Researcher: A glutamate on a target strand, reached by both antibody chains, marks this site on a cupredoxin domain-containing protein from a Bdellovibrionales bacterium.

The target is: MTKSHFILFLLNLLIFATSLEASQYSLETKNGYFFPEVIEIPANEKVILLVKNTGSEAEEFESLELNREKIVLPGKTIKVKLGPLKPGEYSFFGEFHPNTANGKILVK

The starting antibody Fv is: VH: EVQLQQSGAELVRAGSSVKMSCKASGYNITDGKMNWVKQRPGQGLEWIGYIFAYKGIIKYNEKFKGKTTLTVDKSSSTAYMQLRSLTSEDSAVYFCARQPPKYYGSAMSYWGQGTTLTVSS VL: DIQMTQTTSSLSASLGDRVTISCRASQDTDQPVNWYQQKPDGTVKLLIYYNSNLYSGVPSRFSGSGSGTDYSLTISNLEQEDIATYFCQQKYDRTITFGGGTKLEIK

Computed backbone of the complex, before any changes:
Amino acid sequence: MTKSHFILFLLNLLIFATSLEASQYSLETKNGYFFPEVIEIPANEKVILLVKNTGSEAEEFESLELNREKIVLPGKTIKVKLGPLKPGEYSFFGEFHPNTANGKILVK
Amino acid sequence: EVQLQQSGAELVRAGSSVKMSCKASGYNITDGKMNWVKQRPGQGLEWIGYIFAYKGIIKYNEKFKGKTTLTVDKSSSTAYMQLRSLTSEDSAVYFCARQPPKYYGSAMSYWGQGTTLTVSS
Amino acid sequence: DIQMTQTTSSLSASLGDRVTISCRASQDTDQPVNWYQQKPDGTVKLLIYYNSNLYSGVPSRFSGSGSGTDYSLTISNLEQEDIATYFCQQKYDRTITFGGGTKLEIK
């Protein structure tokens, strides 16, 4: 394999990756808590929030302000599509543990 | 021993309002969501909305927004649904149904017996 | 919004039969499907939650299966008390949708 074919192959992979990836942000839920409790995302663009349940109990990511309500079972990861959002703070909570499972999204 | 006891049948005139109740026992009414479901004669189940009293959150099916008001009185452990501007299309059986936290997820695991509403012209 | 379609509106079967009731979601939502039984007197009860889990006190002759967009409820060894209408249900975000129902009758 010549250097020119390897470089062209890498360039195609890079272009393909950048053109297909949306901004992704990670949120963990574990046994009635979210980690981190505060997530920053950019304003005015679409993002994907990946919510992974590493605990042994089901949880439900819920936000009135984001109009989202999705169950995440133990060991599963779900995608929560967000935005475009205006700058501000957007609260979320876990319906199954509403006294401990709380957090917010800072949009800047 | 969770139980949801709904108020009795109602016969009301078109254009008026009605408020029906769903008394919860055997659990704290703020735990989980209280849903309301409509069933017209010979028809299927139609979701109206829920109230999550712990967080003070209410969600209406858009079809019922402006028609319906959901409330909870924590001291009497009673959920209420008010329907306004009644028409013959509001004649139906109305159920309350509890969606508990932790167990059974989004499933409505406890149902009231239903309240029959008849709207006369 | 998600539509839940039960294409069979009524179904006749004999005692002891194995009966399968189908439900299709209009899209794959990652969210579970639940099943309810409504007896002729109007009483509604949960049967199956999270696609396949048996609710407490439900006879083991009931089972649920499915993923993606296709879900089913199976009743093995049909009994007289199983005369009812069966509804599937899904919550996608903040909207709850029921299937149209499948009425089960005994021949």

Modeller: That glutamate is E69, in an acidic patch with E60, E62 and E95. Binder residues carry H: or L: and are numbered sequentially along each chain; target residues have no prefix. All structures and binding outcomes here are predicted, not measured.

Researcher: What about I to K at position H:57 with Q to M at position L:31? The isoleucine rests on F93, while the glutamine lies against K70 and I71 and hydrogen-bonds to the I71 backbone.

Modeller: The variant underperforms in silico. No reliable binding arrangement emerges, and neither mutation can be blamed individually.

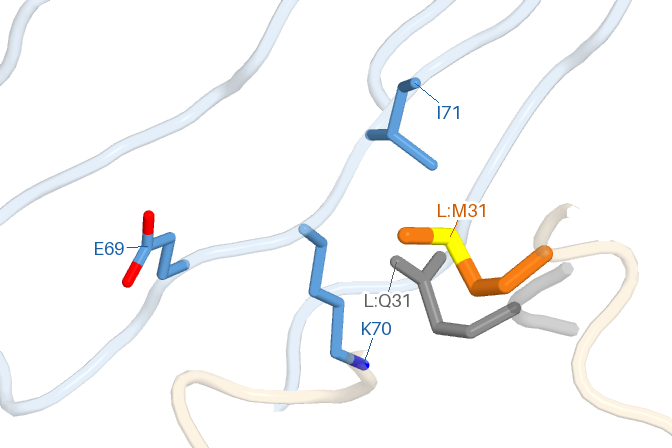
Q to M at position L:31 near E69, K70 and I71, with the old side chain gray, the new orange and target residues blue. In every panel, a dashed line is a polar contact in that particular model; some don't hold up in repeat predictions, and the text doesn't count them.

Researcher: H:Y54 sits against P98. What does Y to L at position H:54 do?

Modeller: Predicted binding is unchanged. Leucine keeps that contact, suggesting the ring is dispensable, and H:K55 gains a hydrogen bond to the P98 backbone.

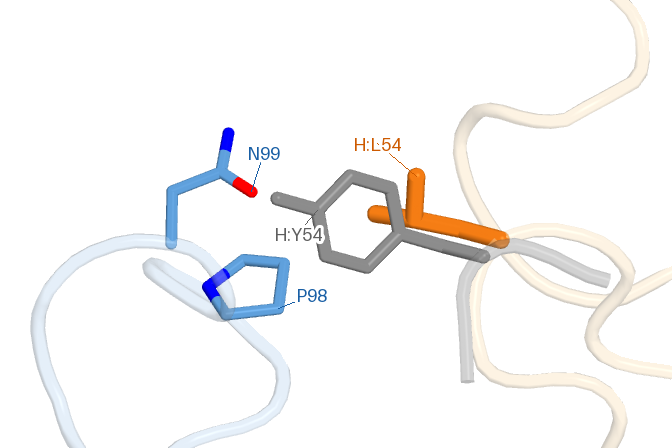
Y to L at position H:54, near P98 and N99.

Researcher: And Y to W at position H:50, where tyrosine hydrogen-bonds to E69?

Modeller: It performs like the parent sequence in silico. Tryptophan only grazes E62 and E69, and H:K33 loses its salt bridge to E60, so neither lost bond seems essential.

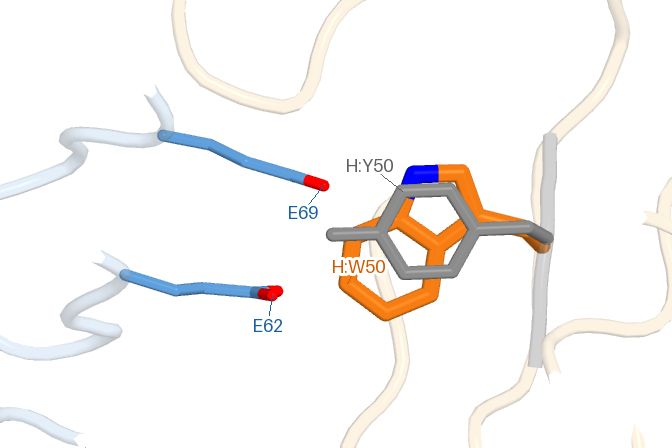
Y to W at position H:50, near E62 and E69.

Researcher: How about Y to V at position H:50, plus Y to F at position L:92, which brushes E69 and K70?

Modeller: There is no predicted gain or loss. Valine makes no lasting contact, phenylalanine skims K70, and L:R94 reaches R68. Both tyrosines appear replaceable.

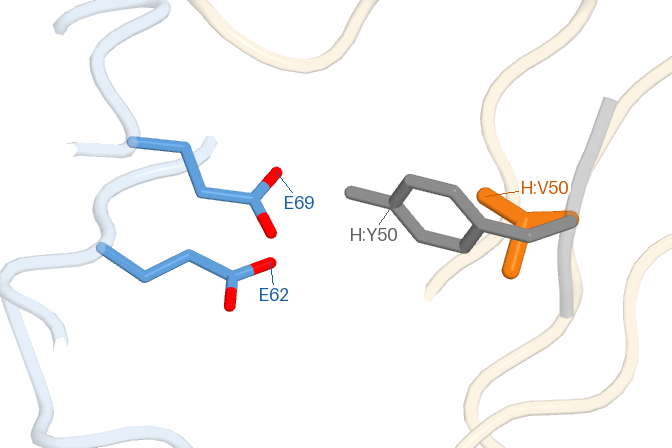
Y to V at position H:50, near E62 and E69.

Researcher: In the third heavy-chain loop, what of G to P at position H:105 and S to F at position H:106? Both original residues scarcely reach I71 and F96.

Modeller: The variant is expected to bind about as well. Proline meets I71 and phenylalanine covers E69, K70 and I71. Losses may offset this: H:K33 releases E60, H:Y50 its bond to E69, and L:Q31 its packing against I71.

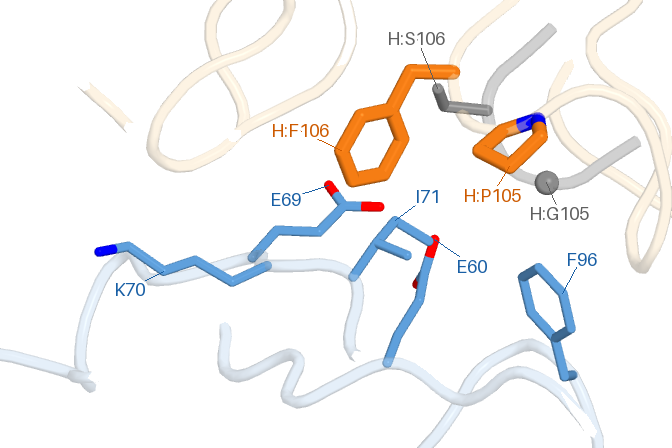
G to P at position H:105 and S to F at position H:106, near E69, K70, I71 and F96.

Researcher: What about Q to L at position L:31 alone, replacing the glutamine bonded to the I71 backbone?

Modeller: That is a predicted loss, with no dependable placement on the target. Leucine's side chain cannot hydrogen-bond, so the amide may help anchor the light chain.

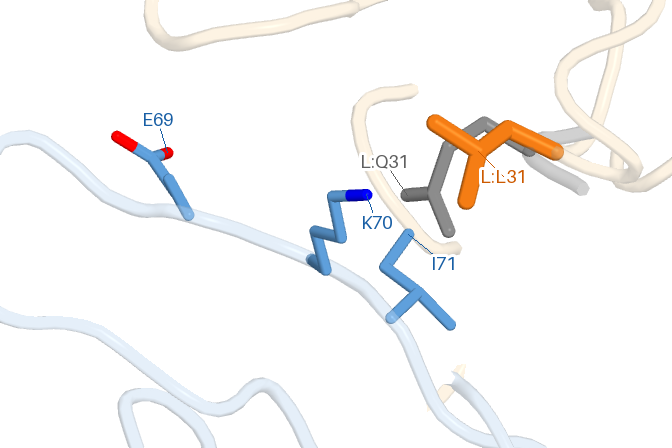
Q to L at position L:31, overlaid on the earlier design's pose near E69, K70 and I71.

Researcher: L:Y50 leans on L73. How does Y to L at position L:50 fare?

Modeller: It ties with the parent sequence in silico. Leucine also meets L73, so an aliphatic side chain apparently suffices.

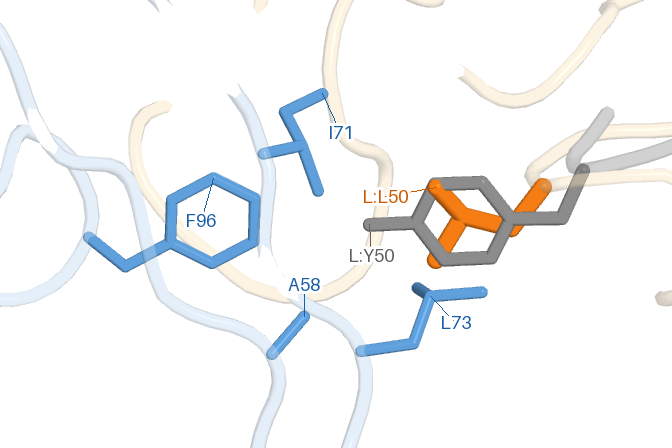
Y to L at position L:50, near I71, L73 and F96.

Researcher: And Y to P at position H:104, where the tyrosine has no persistent target contact?

Modeller: This variant outperforms in silico and becomes the parent sequence. Proline also stays clear, while H:K33 loses E60 and H:F52 loses E95. Contacts don't explain the result, though proline might stiffen the third heavy-chain loop in a useful shape.

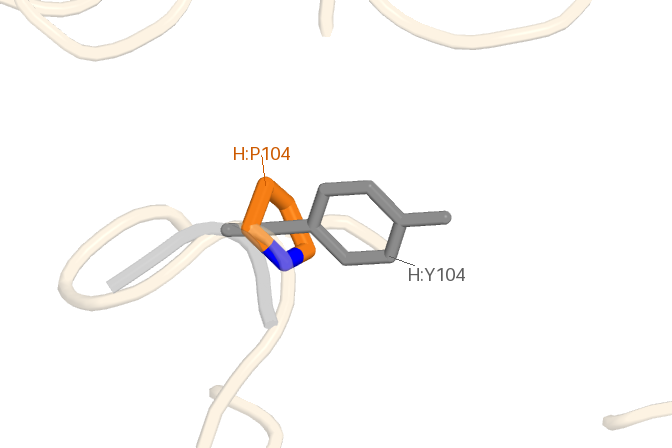
Y to P at position H:104, with no target residue close enough to draw.

Researcher: Now H:I57 touches L64 and F93, and L:R94 lies along L64, N67 and E69. What about I to D at position H:57 with R to G at position L:94?

Modeller: The pair brings a predicted gain, and both mutations carry forward. Aspartate keeps the L64 contact but sits near the like-charged E62, and glycine hardly reaches E69. H:K59 gains a hydrogen bond to N67, while H:Y50 loses one to E62 and H:K55 leaves P98. Removing arginine may make room around N67, but the mutations' contributions cannot be separated.

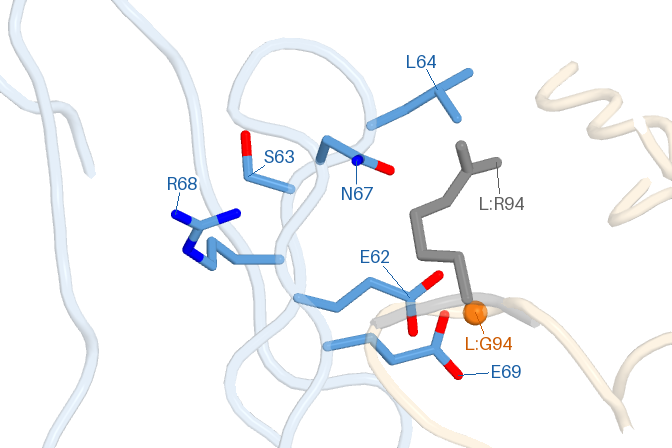
R to G at position L:94, near L64, N67, R68 and E69.

Researcher: Suppose Q to T at position H:99 accompanies G to R at position L:94? The glutamine now just brushes E95, as the glycine does E69.

Modeller: The predicted loss is large. Threonine makes no stable contact, and H:F52 trades P98 for E95. Arginine returns to L64, N67 and E69, hydrogen-bonding to N67. Its bulk may be unwelcome, but losing the glutamine could matter as much.

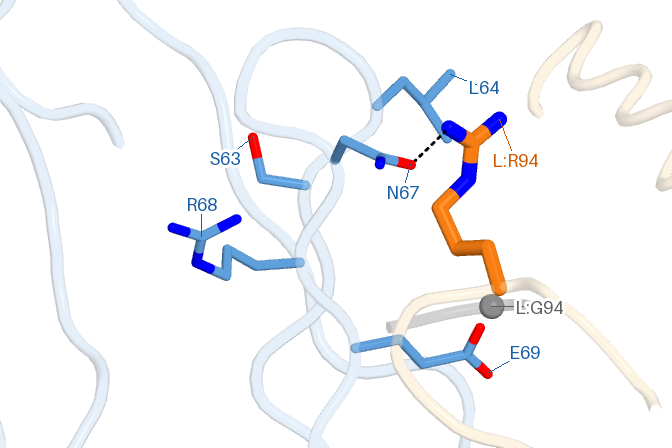
G to R at position L:94, near L64, N67, R68 and E69.

Researcher: L:Y92 only skims K70. What does Y to W at position L:92 do?

Modeller: In silico, it holds level. The larger ring rests on K70 without evident benefit.

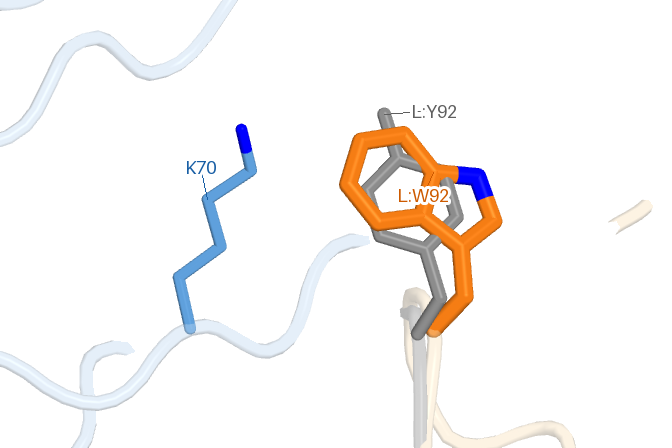
Y to W at position L:92, near K70.

Researcher: And Y to D at position L:92, putting an acid by that lysine?

Modeller: Expected binding stays much the same. Aspartate forms a salt bridge with K70, but this position seems to contribute little, whether aromatic or charged.

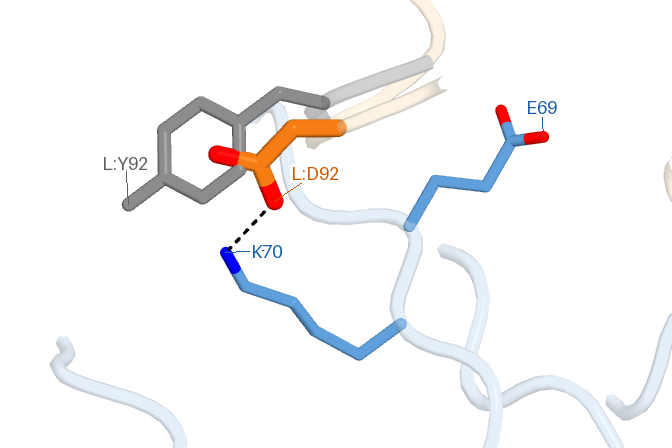
Y to D at position L:92, near E69 and K70.

Researcher: What about D to K at position H:57 with Q to V at position L:31? The aspartate sits by E62 and L64, and the glutamine holds K70 and I71.

Modeller: This variant is expected to be a much weaker binder. Lysine bridges to E62 and E69, and H:Y50 hydrogen-bonds to both. Valine touches I71 but lacks the backbone bond, and L:D93 stops packing against R68. Losing the amide could outweigh the new charge pairs, though the lysine may also contribute to the loss.

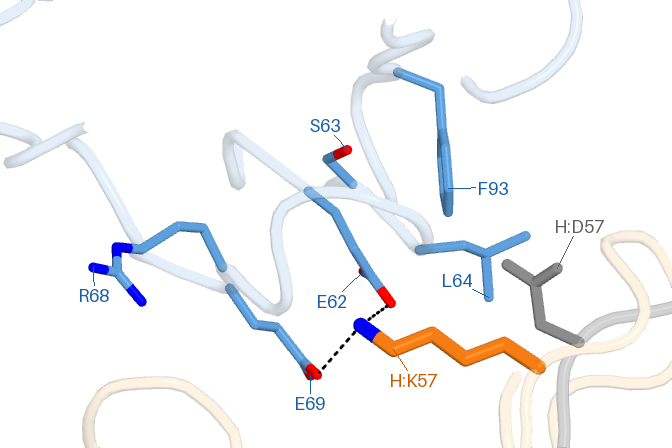
D to K at position H:57, near E62, L64, E69 and F93.

Researcher: H:K55 lies across F93 and hydrogen-bonds to N102. What follows from K to G at position H:55?

Modeller: It underperforms by a wide margin in silico. Glycine loses both contacts, and new packing by H:F52 on E95 and H:S106 on I71 doesn't compensate. Lysine probably suits this spot because its hydrocarbon stem covers the ring while its tip bonds, although glycine may also loosen the loop.

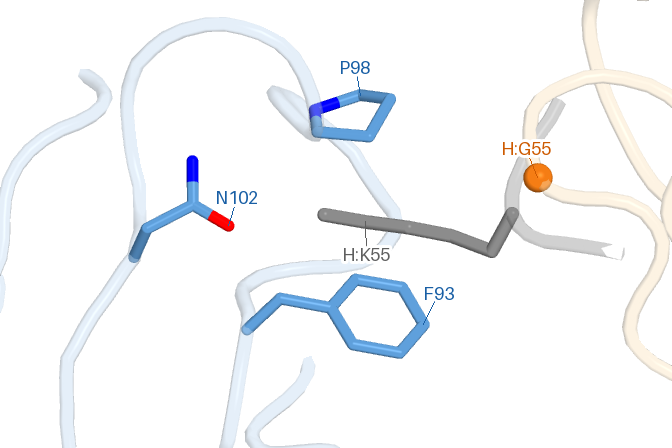
K to G at position H:55, near F93, P98 and N102.

Researcher: How about Q to K at position L:31, exchanging the amide at the I71 backbone for a positive charge?

Modeller: A large predicted loss results. Lysine bonds to the side chain and backbone of E69, and the antibody shifts. The H:T30 and H:G32 backbones reach N99, while H:K33 gives up its bridges to E62 and E69. The new charge seems to disturb a better arrangement.

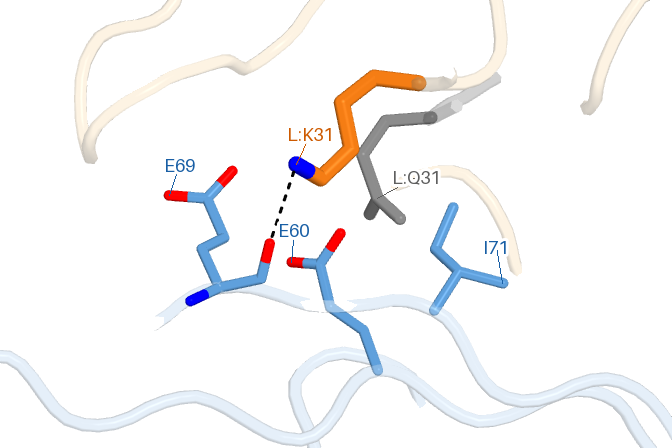
Q to K at position L:31 near E60, E69 and I71, with the old binder overlaid on the new pose.

Researcher: And Y to R at position H:50, where tyrosine now grazes E62, L64 and E69?

Modeller: It matches the parent sequence in silico. Arginine bridges to E62 and E69, perhaps adding little because H:K33 already pairs with both.

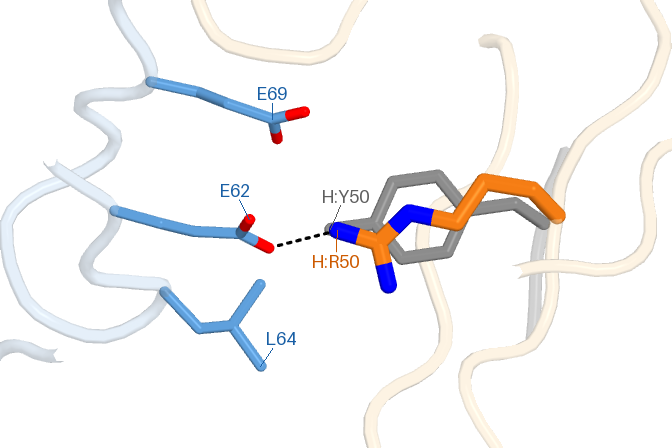
Y to R at position H:50, near E62, L64 and E69.

Researcher: Which design comes out best?

Modeller: The one with H:P104, H:D57 and L:G94. It far outperforms the start in silico, with moderate confidence in its modelled interface.

Its sequence is: VH: EVQLQQSGAELVRAGSSVKMSCKASGYNITDGKMNWVKQRPGQGLEWIGYIFAYKGDIKYNEKFKGKTTLTVDKSSSTAYMQLRSLTSEDSAVYFCARQPPKYPGSAMSYWGQGTTLTVSS VL: DIQMTQTTSSLSASLGDRVTISCRASQDTDQPVNWYQQKPDGTVKLLIYYNSNLYSGVPSRFSGSGSGTDYSLTISNLEQEDIATYFCQQKYDGTITFGGGTKLEIK

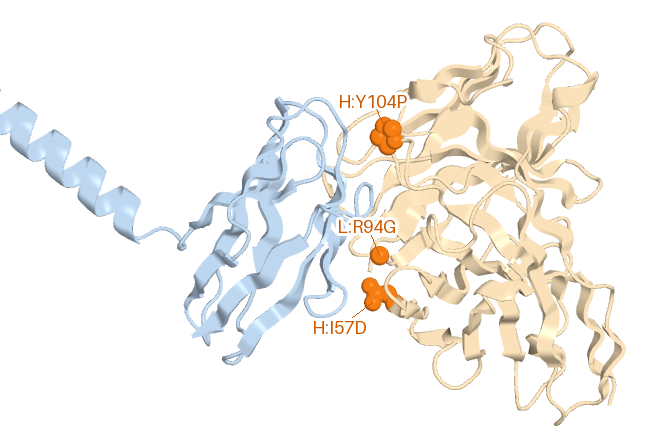
The whole final complex, with the target pale blue, the binder pale orange and side chains differing from the start as orange spheres.

Researcher: So what does this target want from a binder?

Modeller: The predictions favor an amide at L:31 for the I71 backbone and a long, polar-tipped side chain at H:55 for F93 and N102. Lysines at H:33 and L:91 pair with the acidic patch, L:D93 holds R68 and the E69 backbone, and H:F52 covers F93 and P98, though no variant tests these four directly. Proline is favored at H:104, and H:D57 with L:G94 as a pair. Leucine serves as well as tyrosine at H:54 and L:50, while H:50 and L:92 tolerate varied chemistry.

The predictions argue against hydrophobic or positive replacements at L:31, glycine at H:55, and combining H:T99 with L:R94. Extra salt bridges alone bring no predicted gain in these variants, even on so acidic a site.